# Antibody substitutions against ribosome-binding factor A

A leucine on a strand of ribosome-binding factor A, from the Patescibacteria group, lies where the heavy chain (HC) and light chain (LC) of an antibody Fv meet the target together. Loops and helices complete the site.

Target sequence: MNYRPLRVANLIRDELSQLILRGMEFSGALVTVTEVVVDKKLEGAAVKVSILPSGKALDALRALKNNEKRLQRELGRKLNIRPMPKIHFELDRGPEKAAGVEKLLLGG

Starting Fv: VH: QVQLVQSGAEVKKPGASVKVSCKASGYDFKLYLINWMRQAPGQGLEWMGWIFPYVGLPKYADKFQGRVTFTLDTSISTAYMELSRLRSDDTAVYYCARQDVQKNIAIDYWGQGTLVTVSS VL: DVVMTQSPLSLPVTLGQPASISCRSSQSLVSSSGNTFLHWYLQKPGQSPQLLIYKVSNRFSGVPDRFSGSGSGTDFTLKISRVEAEDVGVYYCMQNDFRSATFGQGTKLEIK

The two are predicted to dock like this:
Amino acid sequence: MNYRPLRVANLIRDELSQLILRGMEFSGALVTVTEVVVDKKLEGAAVKVSILPSGKALDALRALKNNEKRLQRELGRKLNIRPMPKIHFELDRGPEKAAGVEKLLLGG
Amino acid sequence: QVQLVQSGAEVKKPGASVKVSCKASGYDFKLYLINWMRQAPGQGLEWMGWIFPYVGLPKYADKFQGRVTFTLDTSISTAYMELSRLRSDDTAVYYCARQDVQKNIAIDYWGQGTLVTVSS
Amino acid sequence: DVVMTQSPLSLPVTLGQPASISCRSSQSLVSSSGNTFLHWYLQKPGQSPQLLIYKVSNRFSGVPDRFSGSGSGTDFTLKISRVEAEDVGVYYCMQNDFRSATFGQGTKLEIK
């Protein structure tokens, strides 16, 4: 059994969480990586993030997407994975639903 | 009613470690940050960091990076702070406190504090 | 690192008179979204700190209306319109974001 995508996903989650926490500001929002899914060919990585408070979700997600290429380069430097999957940020709404908070939809 | 109850006072020798517990009740434990602060005798408050129970993500203040570890047991709504390589100047009251991430963003409810004394 | 500077550090006040405590930050606390995360705490003798004011001017639940907060940018003020005996203790301002939190040195309020 080939566990390479799962191993790569865990490495990305751990390192990307630190890069975001130490290196980015989100205008009073807490952004956390909740899940990373790497495809079988190691070409792409879906990165799910929780953004709290939920009213900040649109702006914070935009900031993450605007920085995908930079974060990709920093991640590749740190992990030295070949090939390095292309990261794409997605919103995880689990915490918002559990807290009963009002939703802010992307593209509204 | 929101409540944070901490473990009892500890006396330690230099070089040892201490682990303080913080049991939360009256709210959804996973949805709020748990912050840790300390206060040396006669001194002000010093922030040590937080942990987010939803994902188990800790953030440490730079001063404590490498000496402090935050952990959780979410099954009993409990957070832990472990401080290693203790020195006499680590003598302080240690507090856990809840931080709201939706509305007030403040550290709103505090535990009763745990005195840790480090002496030869 | 944001440094929070309080003045005065010791504040003796006559019972029933107003009190004012100043807090200054080393850099602006206004986030890019316009929010200001500046909070005030009271630590009564022998007790844990308790939240009084959050986000500059909002009173926390159960806090009497004689407490008010104001300010912007780098300068913030906590006012007590008429000091009562139960107001004795050490007052802290605190700023936070999700990367750090910093307390002022504290202001000890005492009744003359």

All structures and binding outcomes here are computed, and none is measured in an experiment. Numbering runs sequentially along each chain, and residues without an HC or LC label belong to the target.

At the start, that leucine, L30, touches HC L33, HC W50, HC F52 and LC F98. Each variant is compared with its parent sequence, the best design up to that point.

## 1. LC F98P

Problem: Is LC F98P a gain-of-affinity substitution?

Solution: No, predicted affinity falls sharply. In the parent, this CDR-L3 phenylalanine lies against G28, A29 and L30, whereas the variant has no reliable modelled placement. Proline probably removes that broad cover and may also distort the loop. The parent sequence stays.

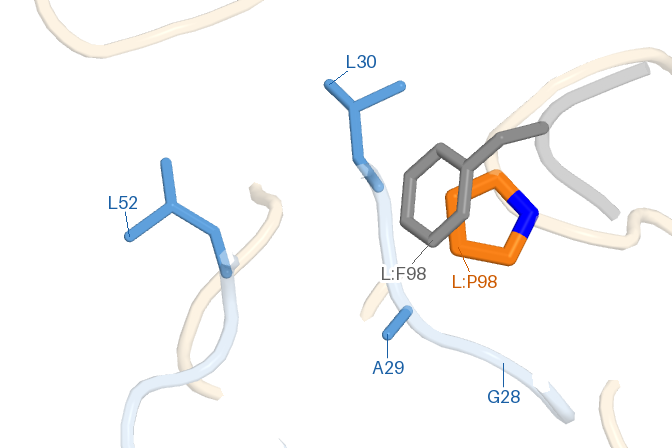
LC F98P beside G28, A29, L30 and L52, with the old side chain gray, the new one orange and target residues blue. Throughout, dashed lines are the polar contacts of just the one model drawn; the discussion ignores those that don't recur across predictions.

## 2. HC D28F

Problem: Would the HC D28F variant be a stronger or a weaker candidate for binding?

Solution: Stronger, by prediction. The CDR-H1 aspartate has no lasting contact, but phenylalanine rests against helical V101, E102 and L105, and its backbone hydrogen-bonds to E102. HC L31 and HC Y32 also gain contact with E102, the tyrosine adding a hydrogen bond. A ring plausibly suits this partly nonpolar surface better than an acid near a glutamate. This variant becomes the parent sequence.

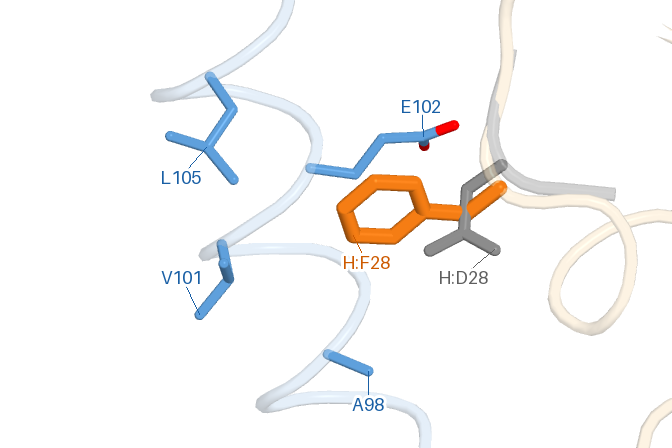
HC D28F with A98, V101, E102 and L105.

## 3. HC Y27F, HC V55T, HC P58Y

Problem: Compared with the parent sequence, does the version with HC Y27F, HC V55T and HC P58Y bind better?

Solution: No, predicted binding declines steeply. In the parent, HC V55 in CDR-H2 sits against T34, while HC Y27 only grazes E102 and L106, and HC P58 skims Q18 and L21. The variant cannot be placed with confidence, and the damage cannot be assigned to one substitution. None is kept.

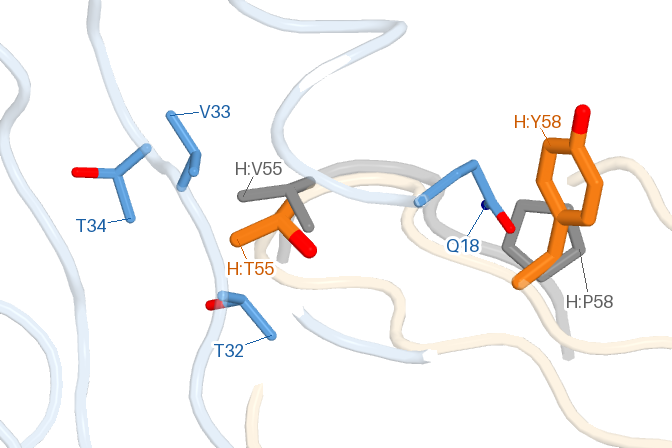
HC V55T and HC P58Y with Q18, T32, V33 and T34.

## 4. HC V55M, HC Q102W, LC S32Y

Problem: Do HC V55M, HC Q102W and LC S32Y together raise affinity?

Solution: No, they greatly reduce predicted affinity. Each larger side chain reaches further: methionine adds T32, tryptophan adds L52, P95 and E96, and tyrosine adds A29, K56 and A60. However, HC F28 loses V101, HC Y54 loses T34 and HC L57 loses L21. The combined bulk may push established packing out of place. The parent sequence stays.

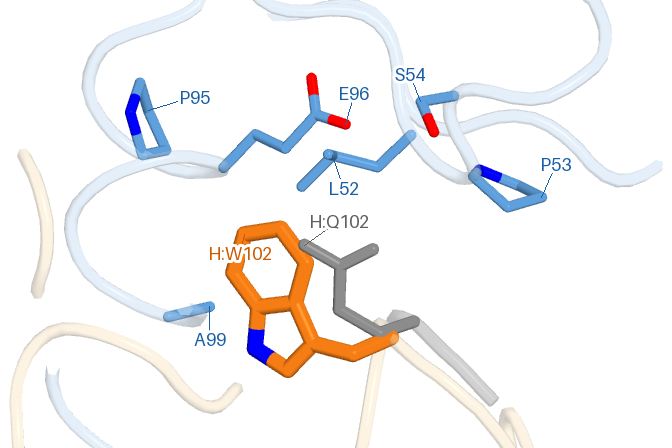
HC Q102W with L52, P53, S54, P95, E96 and A99.

## 5. HC P58R

Problem: Would HC P58R make a stronger or a weaker candidate?

Solution: Weaker, the prediction suggests, so it is dropped. Proline and arginine both merely brush Q18 and L21, leaving the result unexplained by contacts. Proline may help hold CDR-H2 in shape.

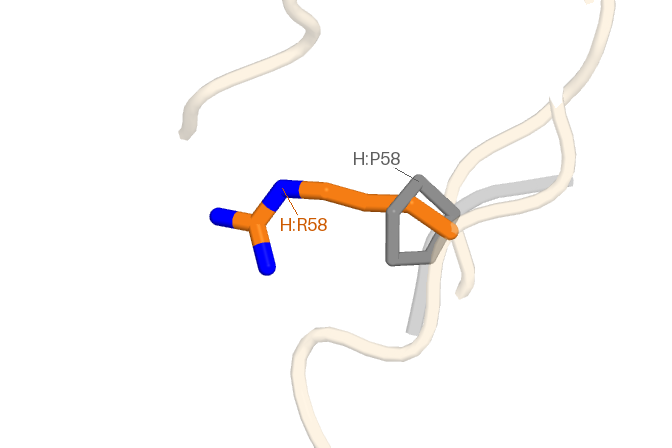
HC P58R, with no target residue near enough to be drawn.

## 6. HC F28D, HC Q102E, LC F98G

Problem: Does the version with HC F28D, HC Q102E and LC F98G improve on the parent sequence?

Solution: No, predicted binding is far poorer, and no dependable complex emerges. The variant gives up the rings covering V101, E102 and L105 on the helix and G28 through L30, and adds a charge where glutamine meets A99. Any of these could contribute, and none is kept.

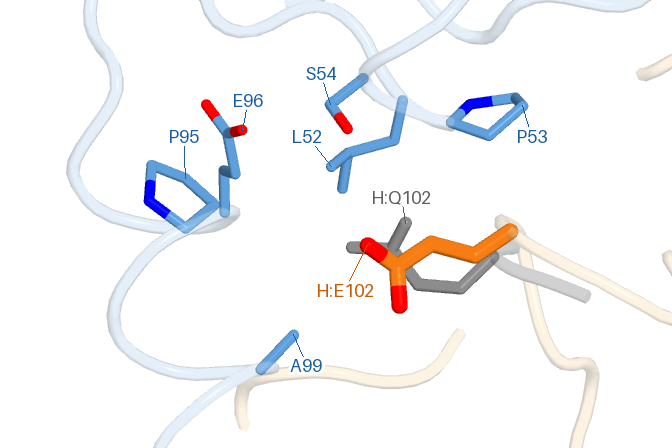
HC Q102E laid onto the parent's pose, near L52, S54, P95, E96 and A99.

## 7. HC V101L

Problem: Is HC V101L a gain-of-affinity substitution?

Solution: Yes, predicted affinity improves. Valine in CDR-H3 touches only L52, while the longer leucine also reaches L30. Neighbouring HC Q102 regains contact with P53 and a hydrogen bond to the S54 backbone. The extra carbon probably fills a nonpolar gap beside the target's leucines. This variant becomes the parent sequence.

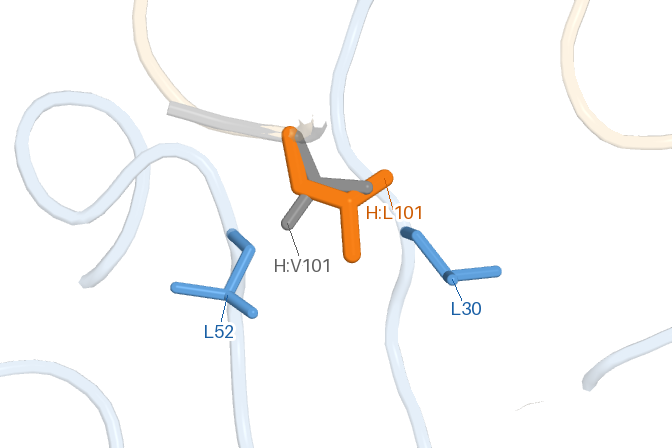
HC V101L with L30 and L52.

## 8. HC L31W, HC W50V, LC F98L

Problem: Would HC L31W, HC W50V and LC F98L give a stronger or a weaker candidate?

Solution: Much weaker, as computed, with no trustworthy bound arrangement. In the parent, HC L31 fits against A98, A99 and E102, HC W50 covers L21 and L30, and LC F98 spans G28 through L30. Crowding at the helix and lost aromatic cover are both possible causes. The parent sequence stays.

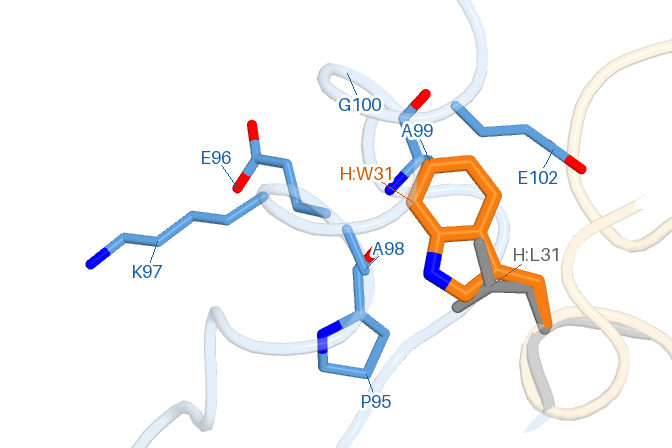
HC L31W laid onto the parent's pose, near P95, A98, A99 and E102.

## 9. LC R99Y

Problem: Compared with the parent sequence, does the LC R99Y version bind better?

Solution: No, predicted binding is on a par. Arginine in CDR-L3 hydrogen-bonds to the R22 backbone. Tyrosine instead lies against L21 and L30 and bonds to the backbones of A29 and V31. Meanwhile HC K59 loses L21 and HC Q102 loses P53, so gains and losses may cancel. The parent sequence stays.

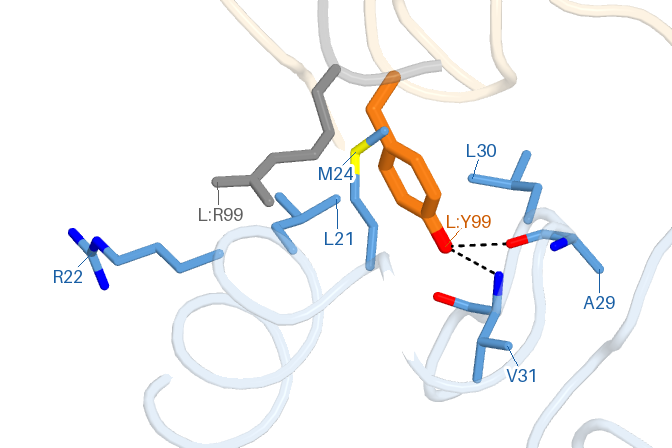
LC R99Y with L21, R22, A29, L30 and V31.

## 10. HC G26E, LC S32D, LC R99Y

Problem: Do HC G26E, LC S32D and LC R99Y together raise affinity?

Solution: No, predicted affinity is essentially unchanged. HC E26, like the glycine, hardly reaches L106. LC D32 turns a glancing contact with S27 into packing and a hydrogen bond from its own backbone, and LC Y99 again trades R22 for L21 and A29 through V31. The added contacts bring no evident benefit, and the variant is set aside.

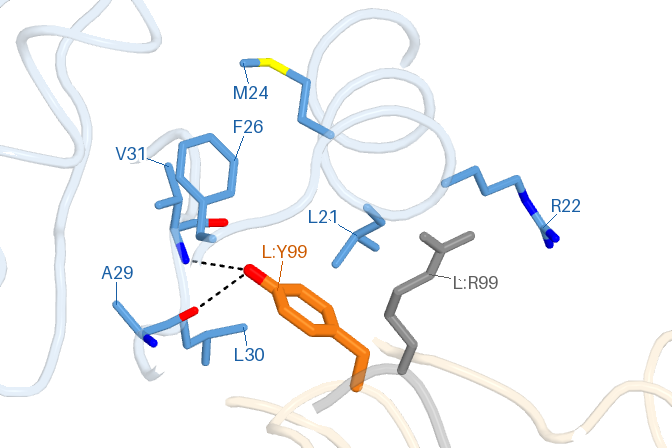
LC R99Y with L21, R22, F26, A29, L30 and V31.

## 11. HC K103R, LC S32N, LC R99Y

Problem: Would HC K103R, LC S32N and LC R99Y give a stronger or a weaker candidate?

Solution: Stronger, according to the prediction. LC N32 in CDR-L1 hydrogen-bonds through its backbone to S27, which serine only grazes, and LC Y99 repeats its contacts with L21 and A29 through V31. Neither lysine nor arginine at HC 103 steadily touches the target. These contacts resemble those of variant 10, so they do not explain the gain, and no single substitution earns the credit. All three enter the parent sequence.

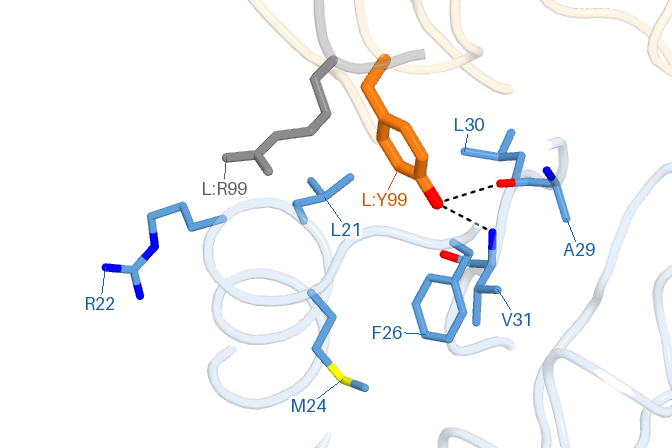
LC R99Y among L21, R22, M24, A29, L30 and V31.

## 12. HC L33P

Problem: Does the HC L33P version improve on the parent sequence?

Solution: No, predicted binding declines. The CDR-H1 leucine presses against L30, whereas proline makes no stable contact. Lost nonpolar packing is a likely cause, perhaps along with backbone strain. Leucine stays.

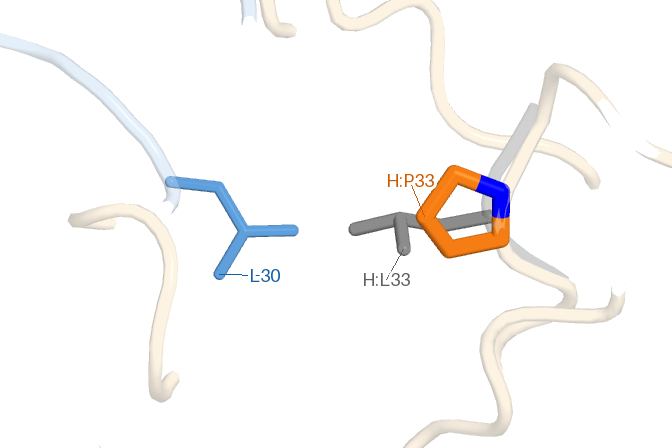
HC L33P with L30.

## 13. HC F28D

Problem: Is HC F28D a gain-of-affinity substitution?

Solution: No, it reduces predicted affinity. Packing against V101 and E102 and the backbone hydrogen bond to E102 give way to a faint touch on A98, and HC F52 loses L52. This mirrors variant 2 and supports a preference for the ring over the acid. Phenylalanine stays.

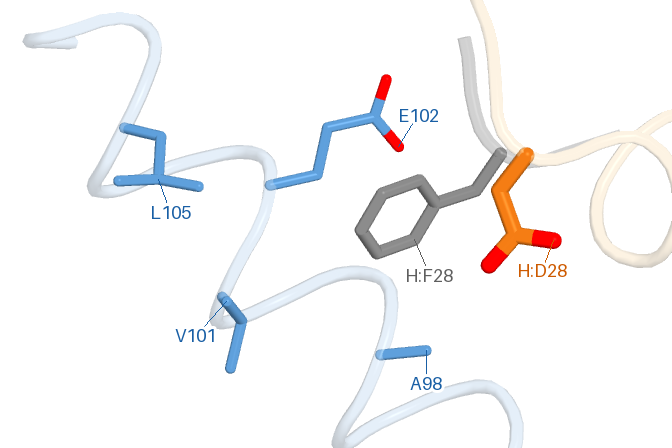
HC F28D with A98, V101, E102 and L105.

## 14. HC Y54I

Problem: Would HC Y54I make a stronger or a weaker candidate?

Solution: Weaker, as modelled. The CDR-H2 tyrosine bridges T34 on a strand and P95 on a helix, but isoleucine retains only P95. HC F52 also loses L52, and HC L57 loses T32. The shorter, branched side chain seems unable to span the gap or support its neighbours. Tyrosine stays.

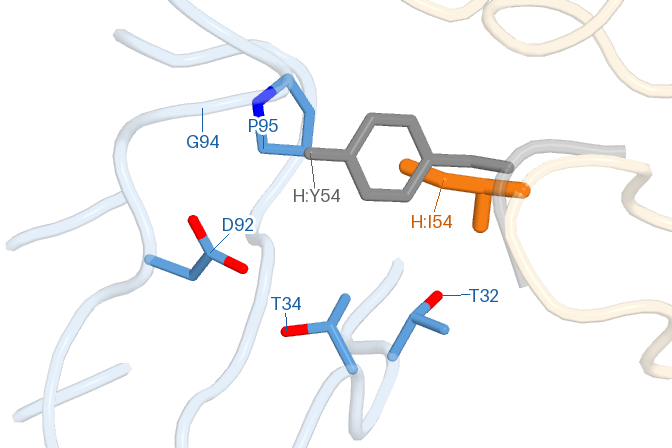
HC Y54I with T32, T34, D92, G94 and P95.

## 15. LC Y99Q

Problem: Compared with the parent sequence, does the LC Y99Q version bind better?

Solution: No, predicted binding is about equal. Glutamine replaces tyrosine's packing against L21 and L30, and its bonds to A29 and V31, with a hydrogen bond to the L21 backbone. Together with variant 9, this suggests a tolerant position. The parent sequence stays.

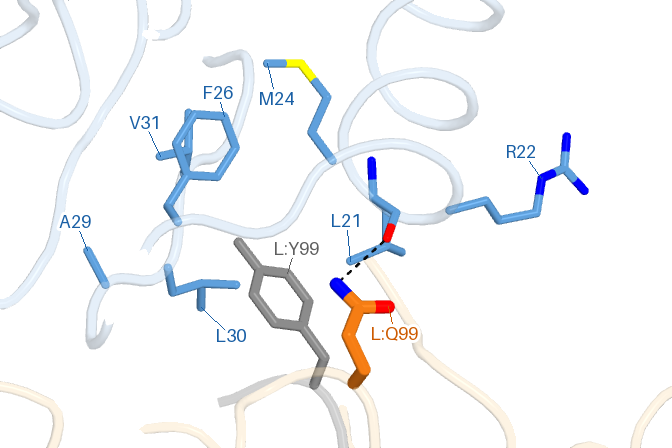
LC Y99Q with L21, R22, A29, L30 and V31.

## What the target asks of a binder

Variant 11 is the best overall, with a confidently modelled interface and far better predicted binding than the start. It carries HC D28F, HC V101L, HC K103R, LC S32N and LC R99Y.

Final Fv: VH: QVQLVQSGAEVKKPGASVKVSCKASGYFFKLYLINWMRQAPGQGLEWMGWIFPYVGLPKYADKFQGRVTFTLDTSISTAYMELSRLRSDDTAVYYCARQDLQRNIAIDYWGQGTLVTVSS VL: DVVMTQSPLSLPVTLGQPASISCRSSQSLVSNSGNTFLHWYLQKPGQSPQLLIYKVSNRFSGVPDRFSGSGSGTDFTLKISRVEAEDVGVYYCMQNDFYSATFGQGTKLEIK

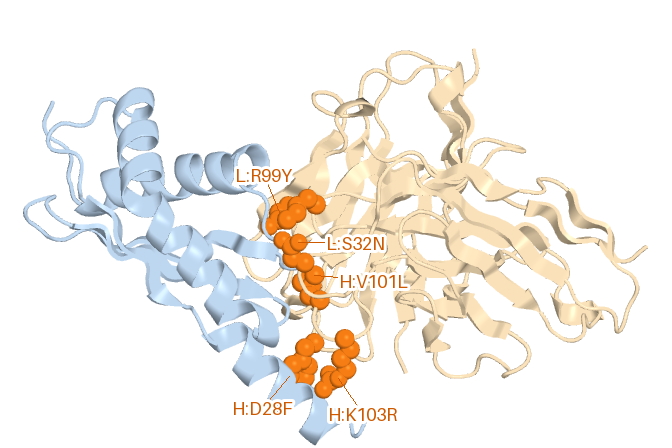
The whole final complex, with the target pale blue, the binder pale orange and side chains that differ from the start as orange spheres.

The predictions favor nonpolar cover around L30: phenylalanine at LC 98, leucine at HC 33, and leucine at HC 101 reaching L52 as well. HC W50 and HC F52 complete that cover, though neither is tested alone. They also favor aromatic rings at HC 28, against V101 and E102, and at HC 54, between T34 and P95. LC 99 accepts arginine, tyrosine or glutamine, each able to hydrogen-bond to the target backbone.

The predictions argue against proline at HC 33 or LC 98, aspartate at HC 28, and arginine in place of HC P58. They also disfavor enlarging several side chains at once when the new contacts come at the expense of existing packing.